Fitting a minibinder to a glyoxalase family protein

This site asked a binder to handle two kinds of chemistry side by side. Strands and a helix on the target offered greasy side chains, several of them phenylalanines, while an adjoining loop mixed a tyrosine with lysines, an aspartate and exposed backbone groups. A partner had to cover the oily surface without burying polar atoms that had nothing to pair with.

The target was a glyoxalase/bleomycin resistance/extradiol dioxygenase family protein from Fluviispira, possibly just one domain of it: MAKQIFVNLPVLDLNKSKDFFKKIGFKFNKKYTDNNAACLALGKNIFVMILSNDFFKNFTKKHISNAKNSTEVLVAISFESKKKIDSIMSKALKAGASKSRDPQDLGYMYSQSFEDLDGHIWELFWMNEKKMAIELKKMRKNQK

The starting minibinder had 90 residues: KKLFKLEEEDKEDKPILLNAAKQIVAVGVKKGYTGPEDAEKFKKALRKRAEESDGRNIAKLLRFLVKLIEANPGKPLKEVFKLFMADLAQ

Structure prediction before any mutation:
């Protein structure tokens, strides 16, 4: 079983990106921040490193893609509530994020998405476990 | 014997510390700092980065690698990196 995840994302301006993520309420471990990298501690074993482009180049022989016009990955994070997701989205848009797509609300699942300052896609979702249990119970009853 | 020590309040940081250390080593290898003749140049780069770092634990980590290089004169840097990672992993 994997122990931790460290997703590394290149950013054009590390200081602007640090300010952006701070404004949206993401926590940094400041003890491991320097001019090359900053550590977003998103959960107990869930980390995103934002790296200057110069530092990121040390880990690949390939050109760093422009996430504003080319998508390779998106980062999907589950949160504890719809309200938390809406709060993060509001703060992200105020901090300069772009809206990536319209909200999806299926009742049992809620999601929104934004693009950060470099165009990286962040999906925020919540699974309403109570509603999902109710829908499964209805499905079992109807199938009997 | 374990040489690098985190403060008690920072012990939950071990995964972040190990990731930072791995990246420092990877940069050193990528830039060709692998033989004993590269020690002074690499130490200079590490000291500069440590001086520019606001993060207390990244700065401590960089200075620890400098001290390990100093304590192992003539040793290939690849071997010093092994000692560095082994100590931190304890």
């Amino acid at each position: 079983m994997a122990k931790q995840i460290f997703v590394n994302l290149p950013v054009l301006d590390l200081n602007k990106s640090k300010d952006f993520f701070k404004k949206i309420g993401f926590k940094f471990n400041k003890k491991y921040t320097d001019n090359n990298a900053a550590c977003l501690a998103l959960g107990k074993n869930i980390f995103v490193m934002i790296l200057s482009n110069d530092f990121f180049k040390n880990f690949t022989k390939k050109h760093i893609s422009n996430a504003k016009n080319s998508t390779e990955v998106l980062v999907a994070i589950s949160f504890e509530s719809k309200k938390k997701i809406d709060s993060i989205m509001s703060k992200a848009l105020k901090a300069g994020a772009s809206k990536s797509r319209d909200p999806q609300d299926l009742g049992y699942m809620y999601s929104q998405s934004f693009e950060d300052l470099d165009g990286h896609i962040w999906e925020l979702f919540w699974m309403n476990e109570k509603k999902m249990a109710i829908e499964l119970k209805k499905m079992r009853k109807n199938q009997k | 014997k374990k040489l690098f020590k985190l403060e008690e309040e920072d012990k939950e940081d071990k995964p972040i510390l190990l990731n930072a250390a791995k990246q420092i080593v990877a940069v050193g290898v990528k830039k060709g700092y692998t033989g004993p003749e590269d020690a002074e140049k690499f130490k200079k780069a590490l000291r500069k980065r440590a001086e520019e770092s606001d993060g207390r634990n990244i700065a401590k980590l960089l200075r620890f690698l400098v001290k390990l290089i100093e304590a192992n004169p003539g040793k290939p840097l690849k071997e010093v990196f092994k000692l560095f990672m082994a100590d931190l992993a304890q």

All structures and outcomes here were predicted by computer, and none was tested experimentally. Each design was made from the best one so far, called the reference, and compared with it. Swaps always refer to binder residues.

The first design combined Gly55→Gln and Arg56→Trp, where a loop entered the binder's third helix. Gly55 had shared a backbone hydrogen bond with target Thr33, and Arg56 had rested against target Lys31 despite their like charges. The result was a predicted loss. Trp56 lay against target Lys30 and Lys31, but Gln55 held no lasting contact, and binder Asp13 lost its salt bridge to that Lys31. The loop may have needed glycine's flexibility, though either swap could have been responsible.

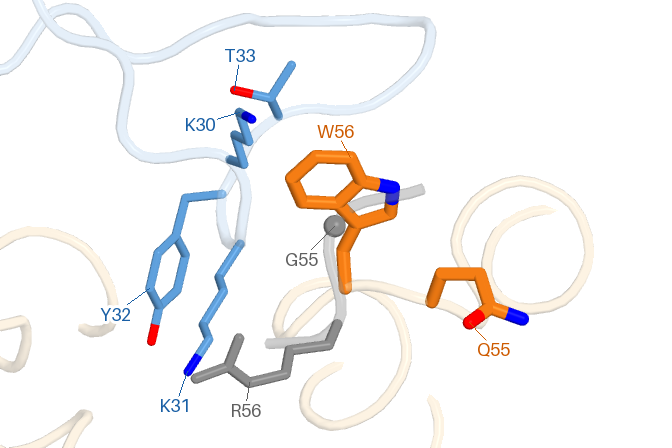
Arg56→Trp and Gly55→Gln beside target Lys30, Lys31, Tyr32 and Thr33, with old side chains in gray, new ones in orange and target residues in blue. The close-ups each come from a single predicted structure, whose polar contacts are dashed; only those that persist from model to model count as bonds in the text.

Asp13→Asn removed the charge from a loop residue that hydrogen bonded to target Asn29, formed a salt bridge with target Lys31 and touched target Tyr32. This brought a predicted loss. Asn13 only grazed the target, and although binder Glu9 took up a salt bridge with the lysine, that apparently could not replace a carboxylate serving two polar partners.

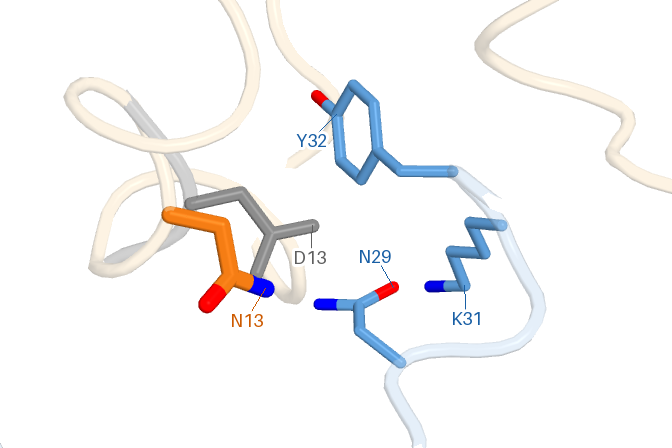
Asp13→Asn with target Asn29, Lys31 and Tyr32.

Glu52→Asp shortened an acid in the second helix that just brushed target Asn35. The prediction hardly moved, and the reference stayed. Asp52 was equally peripheral, which probably made its length unimportant.

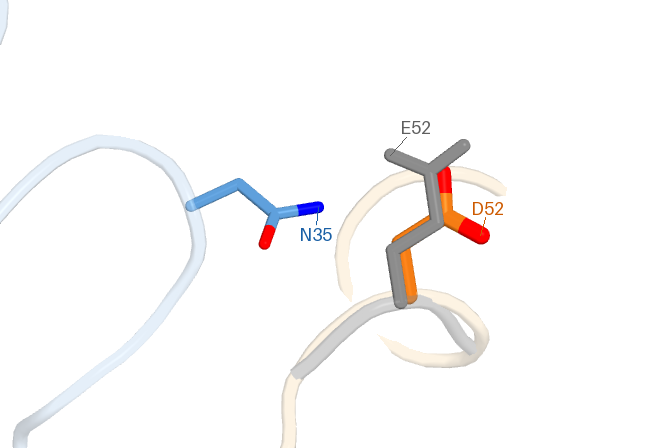
Glu52→Asp near target Asn35.

In the first helix, Pro15→Ser replaced a ring that leaned on target Gln4. A predicted loss followed. Serine touched the same glutamine, so the contacts offered no explanation, although proline's rigidity may have helped define the start of the helix.

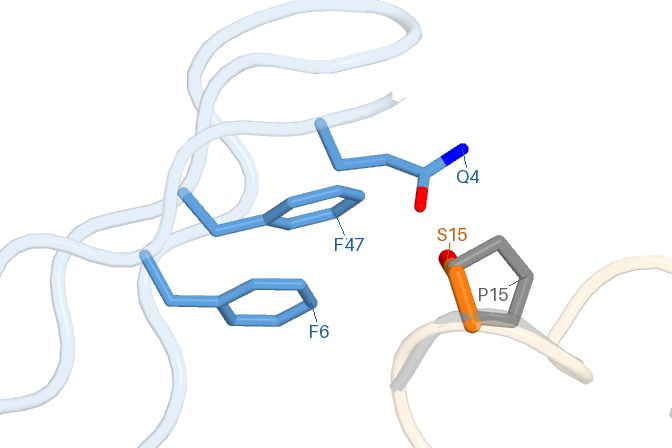
Pro15→Ser with target Gln4, Phe6 and Phe47.

Asn57→Met changed a third-helix residue that lay against target Lys31 and Tyr32, with a backbone hydrogen bond to the lysine and another hydrogen bond to the tyrosine. It gave a predicted gain and became the reference. Methionine gave up the bond to the tyrosine but kept the other contacts. Binder Ala20 now reached that ring too, and binder Ser53 hydrogen bonded to target Asp34, which lost its salt bridge with binder Arg49. A flexible nonpolar chain plausibly suited the aromatic ring better than an amide did.

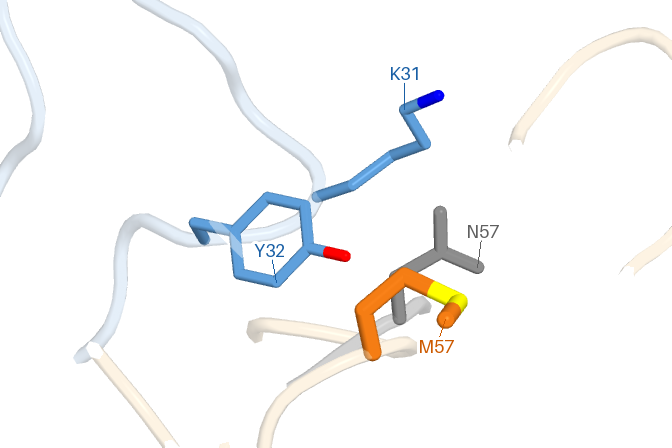
Asn57→Met with target Lys31 and Tyr32.

Next came Lys30→Ser in the first helix. In the reference, this lysine touched target Asn58 and hydrogen bonded to the backbone of target Lys57 and Thr60. The swap was carried forward as a predicted gain. Ser30 made a hydrogen bond to the backbone of target Asn58 instead. A short hydroxyl may have satisfied this edge without the cost of pinning down a long, charged chain.

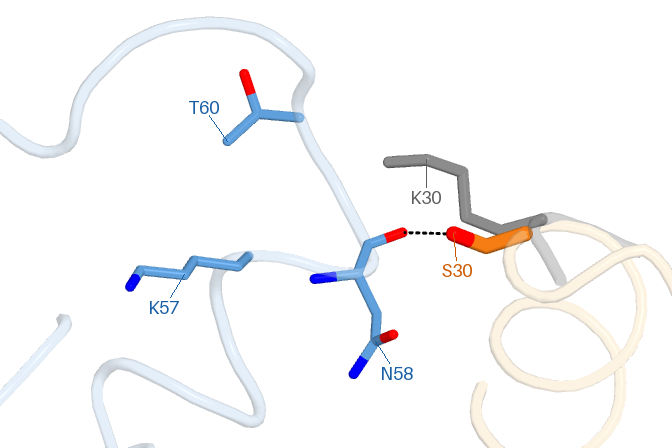
Lys30→Ser with target Lys57, Asn58 and Thr60.

Asn19→Phe arrived together with Ala86→Glu. Asn19, in the first helix, had sat against target Phe6, while Ala86, in the fourth, had no persistent contact. The pair produced a predicted gain, and both joined the reference. Phe19 covered target Phe6 and Met49, whereas Glu86 stayed off the interface. An aromatic ring on greasy strand residues was the likelier explanation, but neither swap was tried alone.

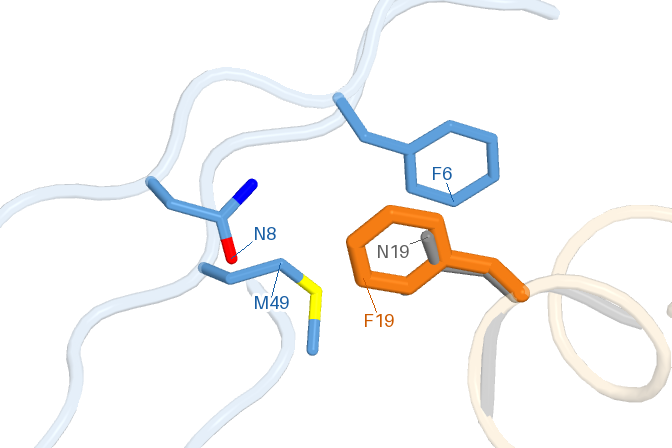
Asn19→Phe with target Phe6, Asn8 and Met49.

Met57→Asp put an acid where methionine had lain against target Lys31 and Tyr32. The predicted loss was large. Aspartate kept both contacts and the backbone bond, but binder Ile58 left the tyrosine and binder Ser53 no longer nestled against target Asp34. Even with a lysine nearby, shielding a carboxylate from water beside an aromatic ring was probably costly.

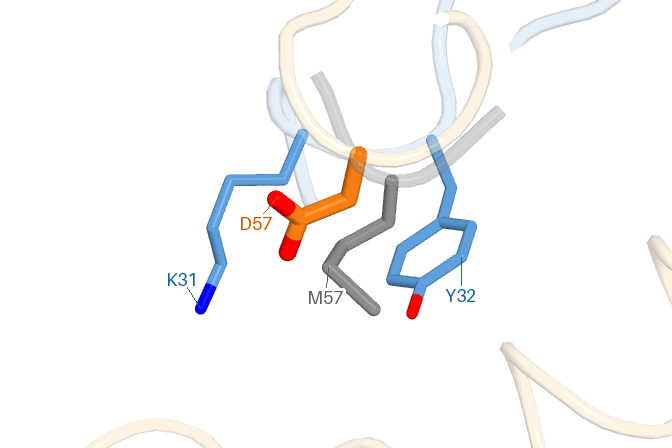
Met57→Asp with target Lys31 and Tyr32.

Asp10→Glu lengthened a loop residue that formed a salt bridge with target Lys31. The design came out about level and was not kept. Glu10 scarcely met the lysine, suggesting that this particular bridge was dispensable, at least while a negative charge remained nearby.

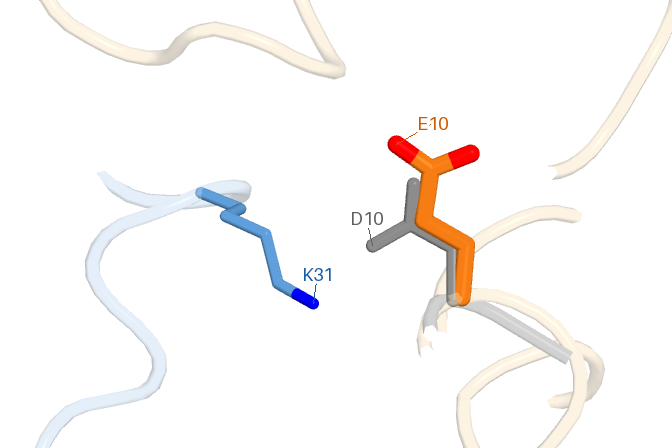
Asp10→Glu near target Lys31.

With Met57→Leu, a branched hydrophobe took over methionine's place against target Lys31 and Tyr32. This led to a large predicted loss. Leucine retained those contacts and binder Arg49 regained its bridge to target Asp34, but binder Ser53 let go of that aspartate and binder Ala20 lost the tyrosine. Being greasy was evidently not enough, and the branch may have kept neighboring residues from settling.

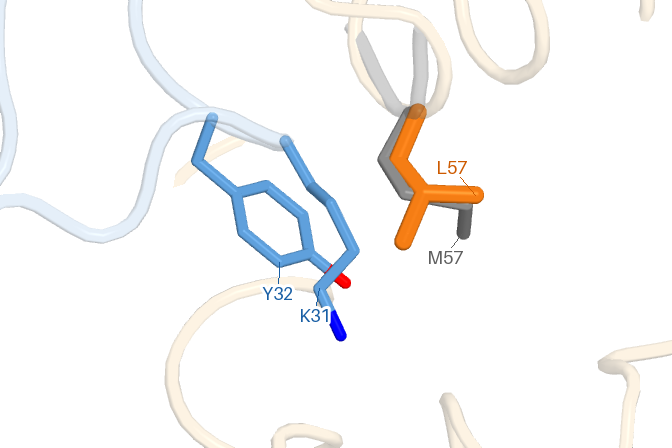
Met57→Leu with target Lys31 and Tyr32.

Asp10→Arg reversed the charge of the aspartate paired with target Lys31. The model predicted a large loss. Arg10 made only glancing contact with the lysine, and the backbone bond from binder Gly55 to target Thr33 disappeared. Repulsion near the lysine-rich target loop was a likely cause.

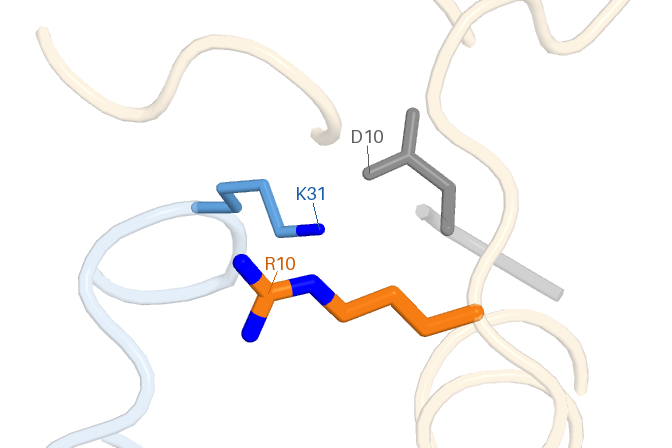
Asp10→Arg near target Lys31.

Val27→Ile added a carbon to a first-helix residue seated against target Phe55, Asn58 and Phe59. There was no clear predicted change, so valine stayed. Isoleucine reached the same partners, while binder Ala26 lost target Phe59 and binder Ser30 lost its hydrogen bond. Any benefit from the extra bulk may have been offset by displacing these neighbors.

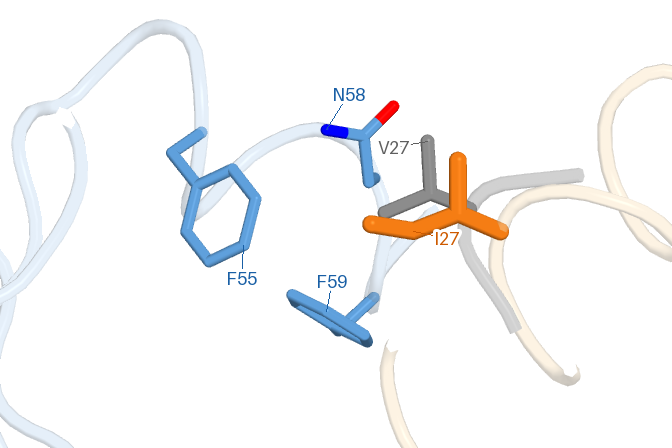
Val27→Ile with target Phe55, Asn58 and Phe59.

Asp10→His exchanged the salt bridge partner of target Lys31 for a mostly neutral ring. A large predicted loss resulted. Histidine both touched the lysine and hydrogen bonded to it, while binder Arg56 moved away from it. Since glutamate had been tolerated with little contact, charge seemed to matter more at this position than direct touch.

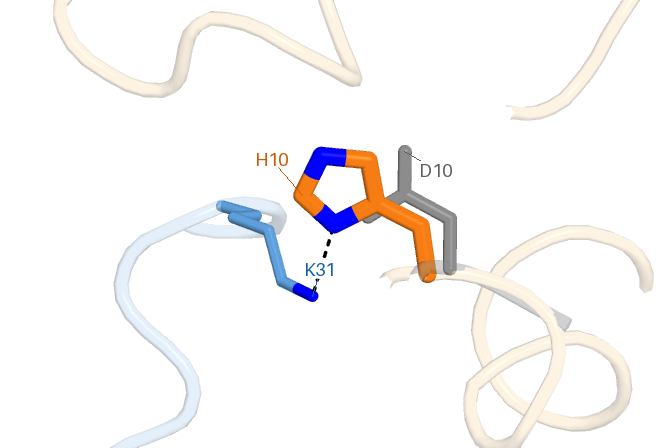
Asp10→His with target Lys31.

Glu9→Gln and Asp54→Glu altered two loop acids at the fringe, the first skimming target Lys31 and the second target Thr33 and Asp34. Together they caused a large predicted loss. Gln9 remained marginal and Glu54 had no regular partner. Binder Asp13 also lost its salt bridge, and binder Gly55 its backbone bond. Reduced negative charge or a reshaped loop could have been to blame, but the two effects could not be separated.

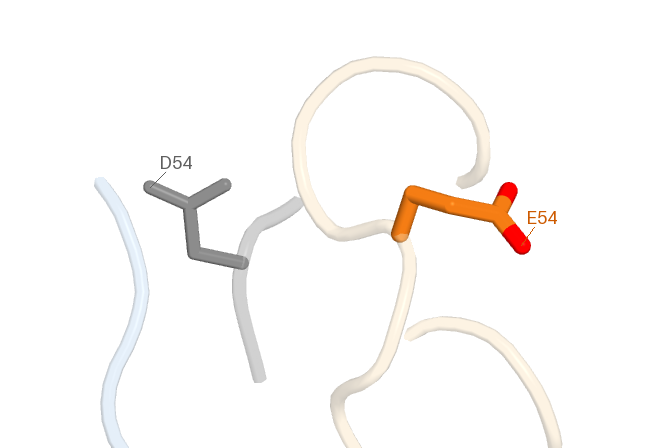
Asp54→Glu, with the old binder laid onto the new pose and no target residue close enough to draw.

Leu17→Ile moved the branch point of a first-helix side chain that rested on target Tyr32. The outcome was a predicted loss. Isoleucine still met the ring, but binder Asp13 switched its hydrogen bond from target Asn29 to the tyrosine, and binder Ile16 lost target Asn29 and Cys39. Branching next to the backbone may have nudged the helix out of position.

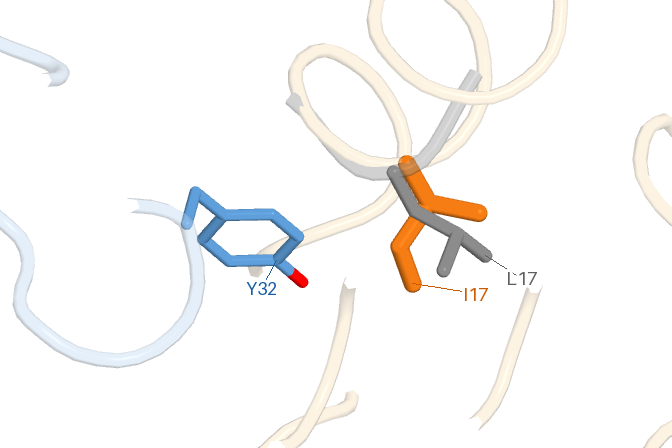
Leu17→Ile with target Tyr32.

Another design paired Lys31→Glu with Met57→Ala. The binder's own Lys31, in the first helix, had only brushed target Asn58, while Met57 had lain against target Lys31 and Tyr32. The combination suffered a large predicted loss. Glu31 stayed peripheral and Ala57 kept methionine's partners, but binder Ser53 lost its hydrogen bond to target Asp34. Alanine was perhaps too small to fill the space, though the charge reversal may also have contributed.

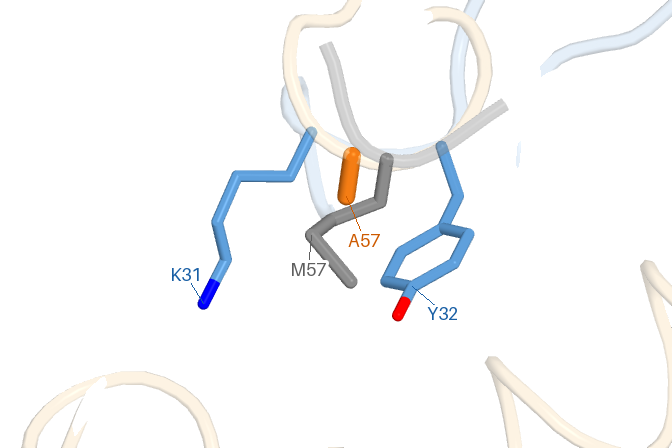
Met57→Ala with target Lys31 and Tyr32.

Ser53→Ala deleted the hydroxyl of a loop residue that touched target Asp34 and hydrogen bonded to it. That meant a predicted loss. Ala53 made only faint contact with target Thr33 and Asp34. Binder Arg49 bridged to the aspartate again, but this seemed a poor substitute for the serine's bond.

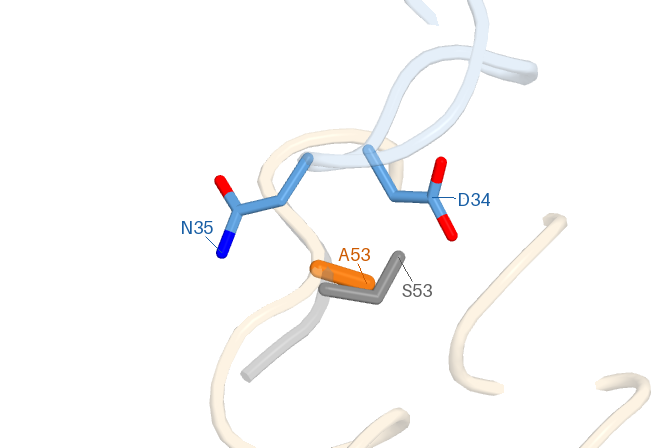
Ser53→Ala with target Asp34 and Asn35.

Met57→Pro placed a rigid ring at the position that touched target Tyr32 and shared a backbone bond with target Lys31. The predicted loss was a large one. Proline still touched both residues, but that backbone bond vanished, as did the one from binder Gly55 to target Thr33. Proline has no backbone NH to donate, which probably broke up the pairing with the target loop.

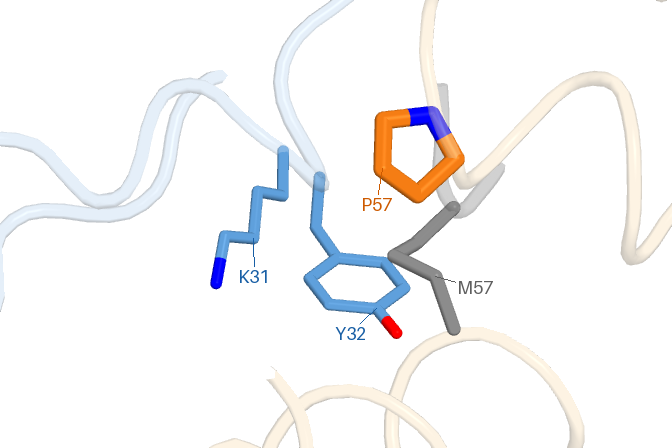
Met57→Pro with target Lys31 and Tyr32.

The best design overall carried Asn57→Met, Lys30→Ser, Asn19→Phe and Ala86→Glu. It was a large predicted gain over the start, with a confidently modelled interface.

Its sequence was: KKLFKLEEEDKEDKPILLFAAKQIVAVGVSKGYTGPEDAEKFKKALRKRAEESDGRMIAKLLRFLVKLIEANPGKPLKEVFKLFMEDLAQ

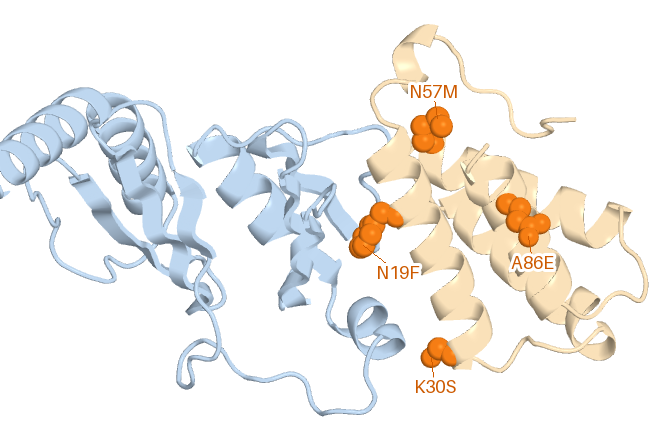
The final complex, with the target in pale blue, the binder in pale orange and side chains that differ from the start as orange spheres.

On the target's strands and helix, the predictions favored a mostly nonpolar face of the binder's first helix. Ile16 covered target Tyr32, Cys39 and Phe47, Leu17 and Ala20 met the same tyrosine, and Ala26 and Val27 lay on target Phe59. Phe19 covered target Phe6 and Met49, although its benefit was seen only alongside Glu86. Polar support came from binder Gln23, bonded to target Asn8, and from a small hydroxyl at binder position 30.

Along the target loop, the predictions favored methionine at binder position 57, backbone bonds from binder Gly55 and Met57, and the hydroxyl of binder Ser53 facing target Asp34. Near target Lys31 they preferred aspartate at binder position 13 and either acid at position 10. The binder changes they argued against were removing or reversing those charges, replacing Pro15 with serine, putting isoleucine at position 17, and giving position 57 a short polar chain, a branched leucine or a proline.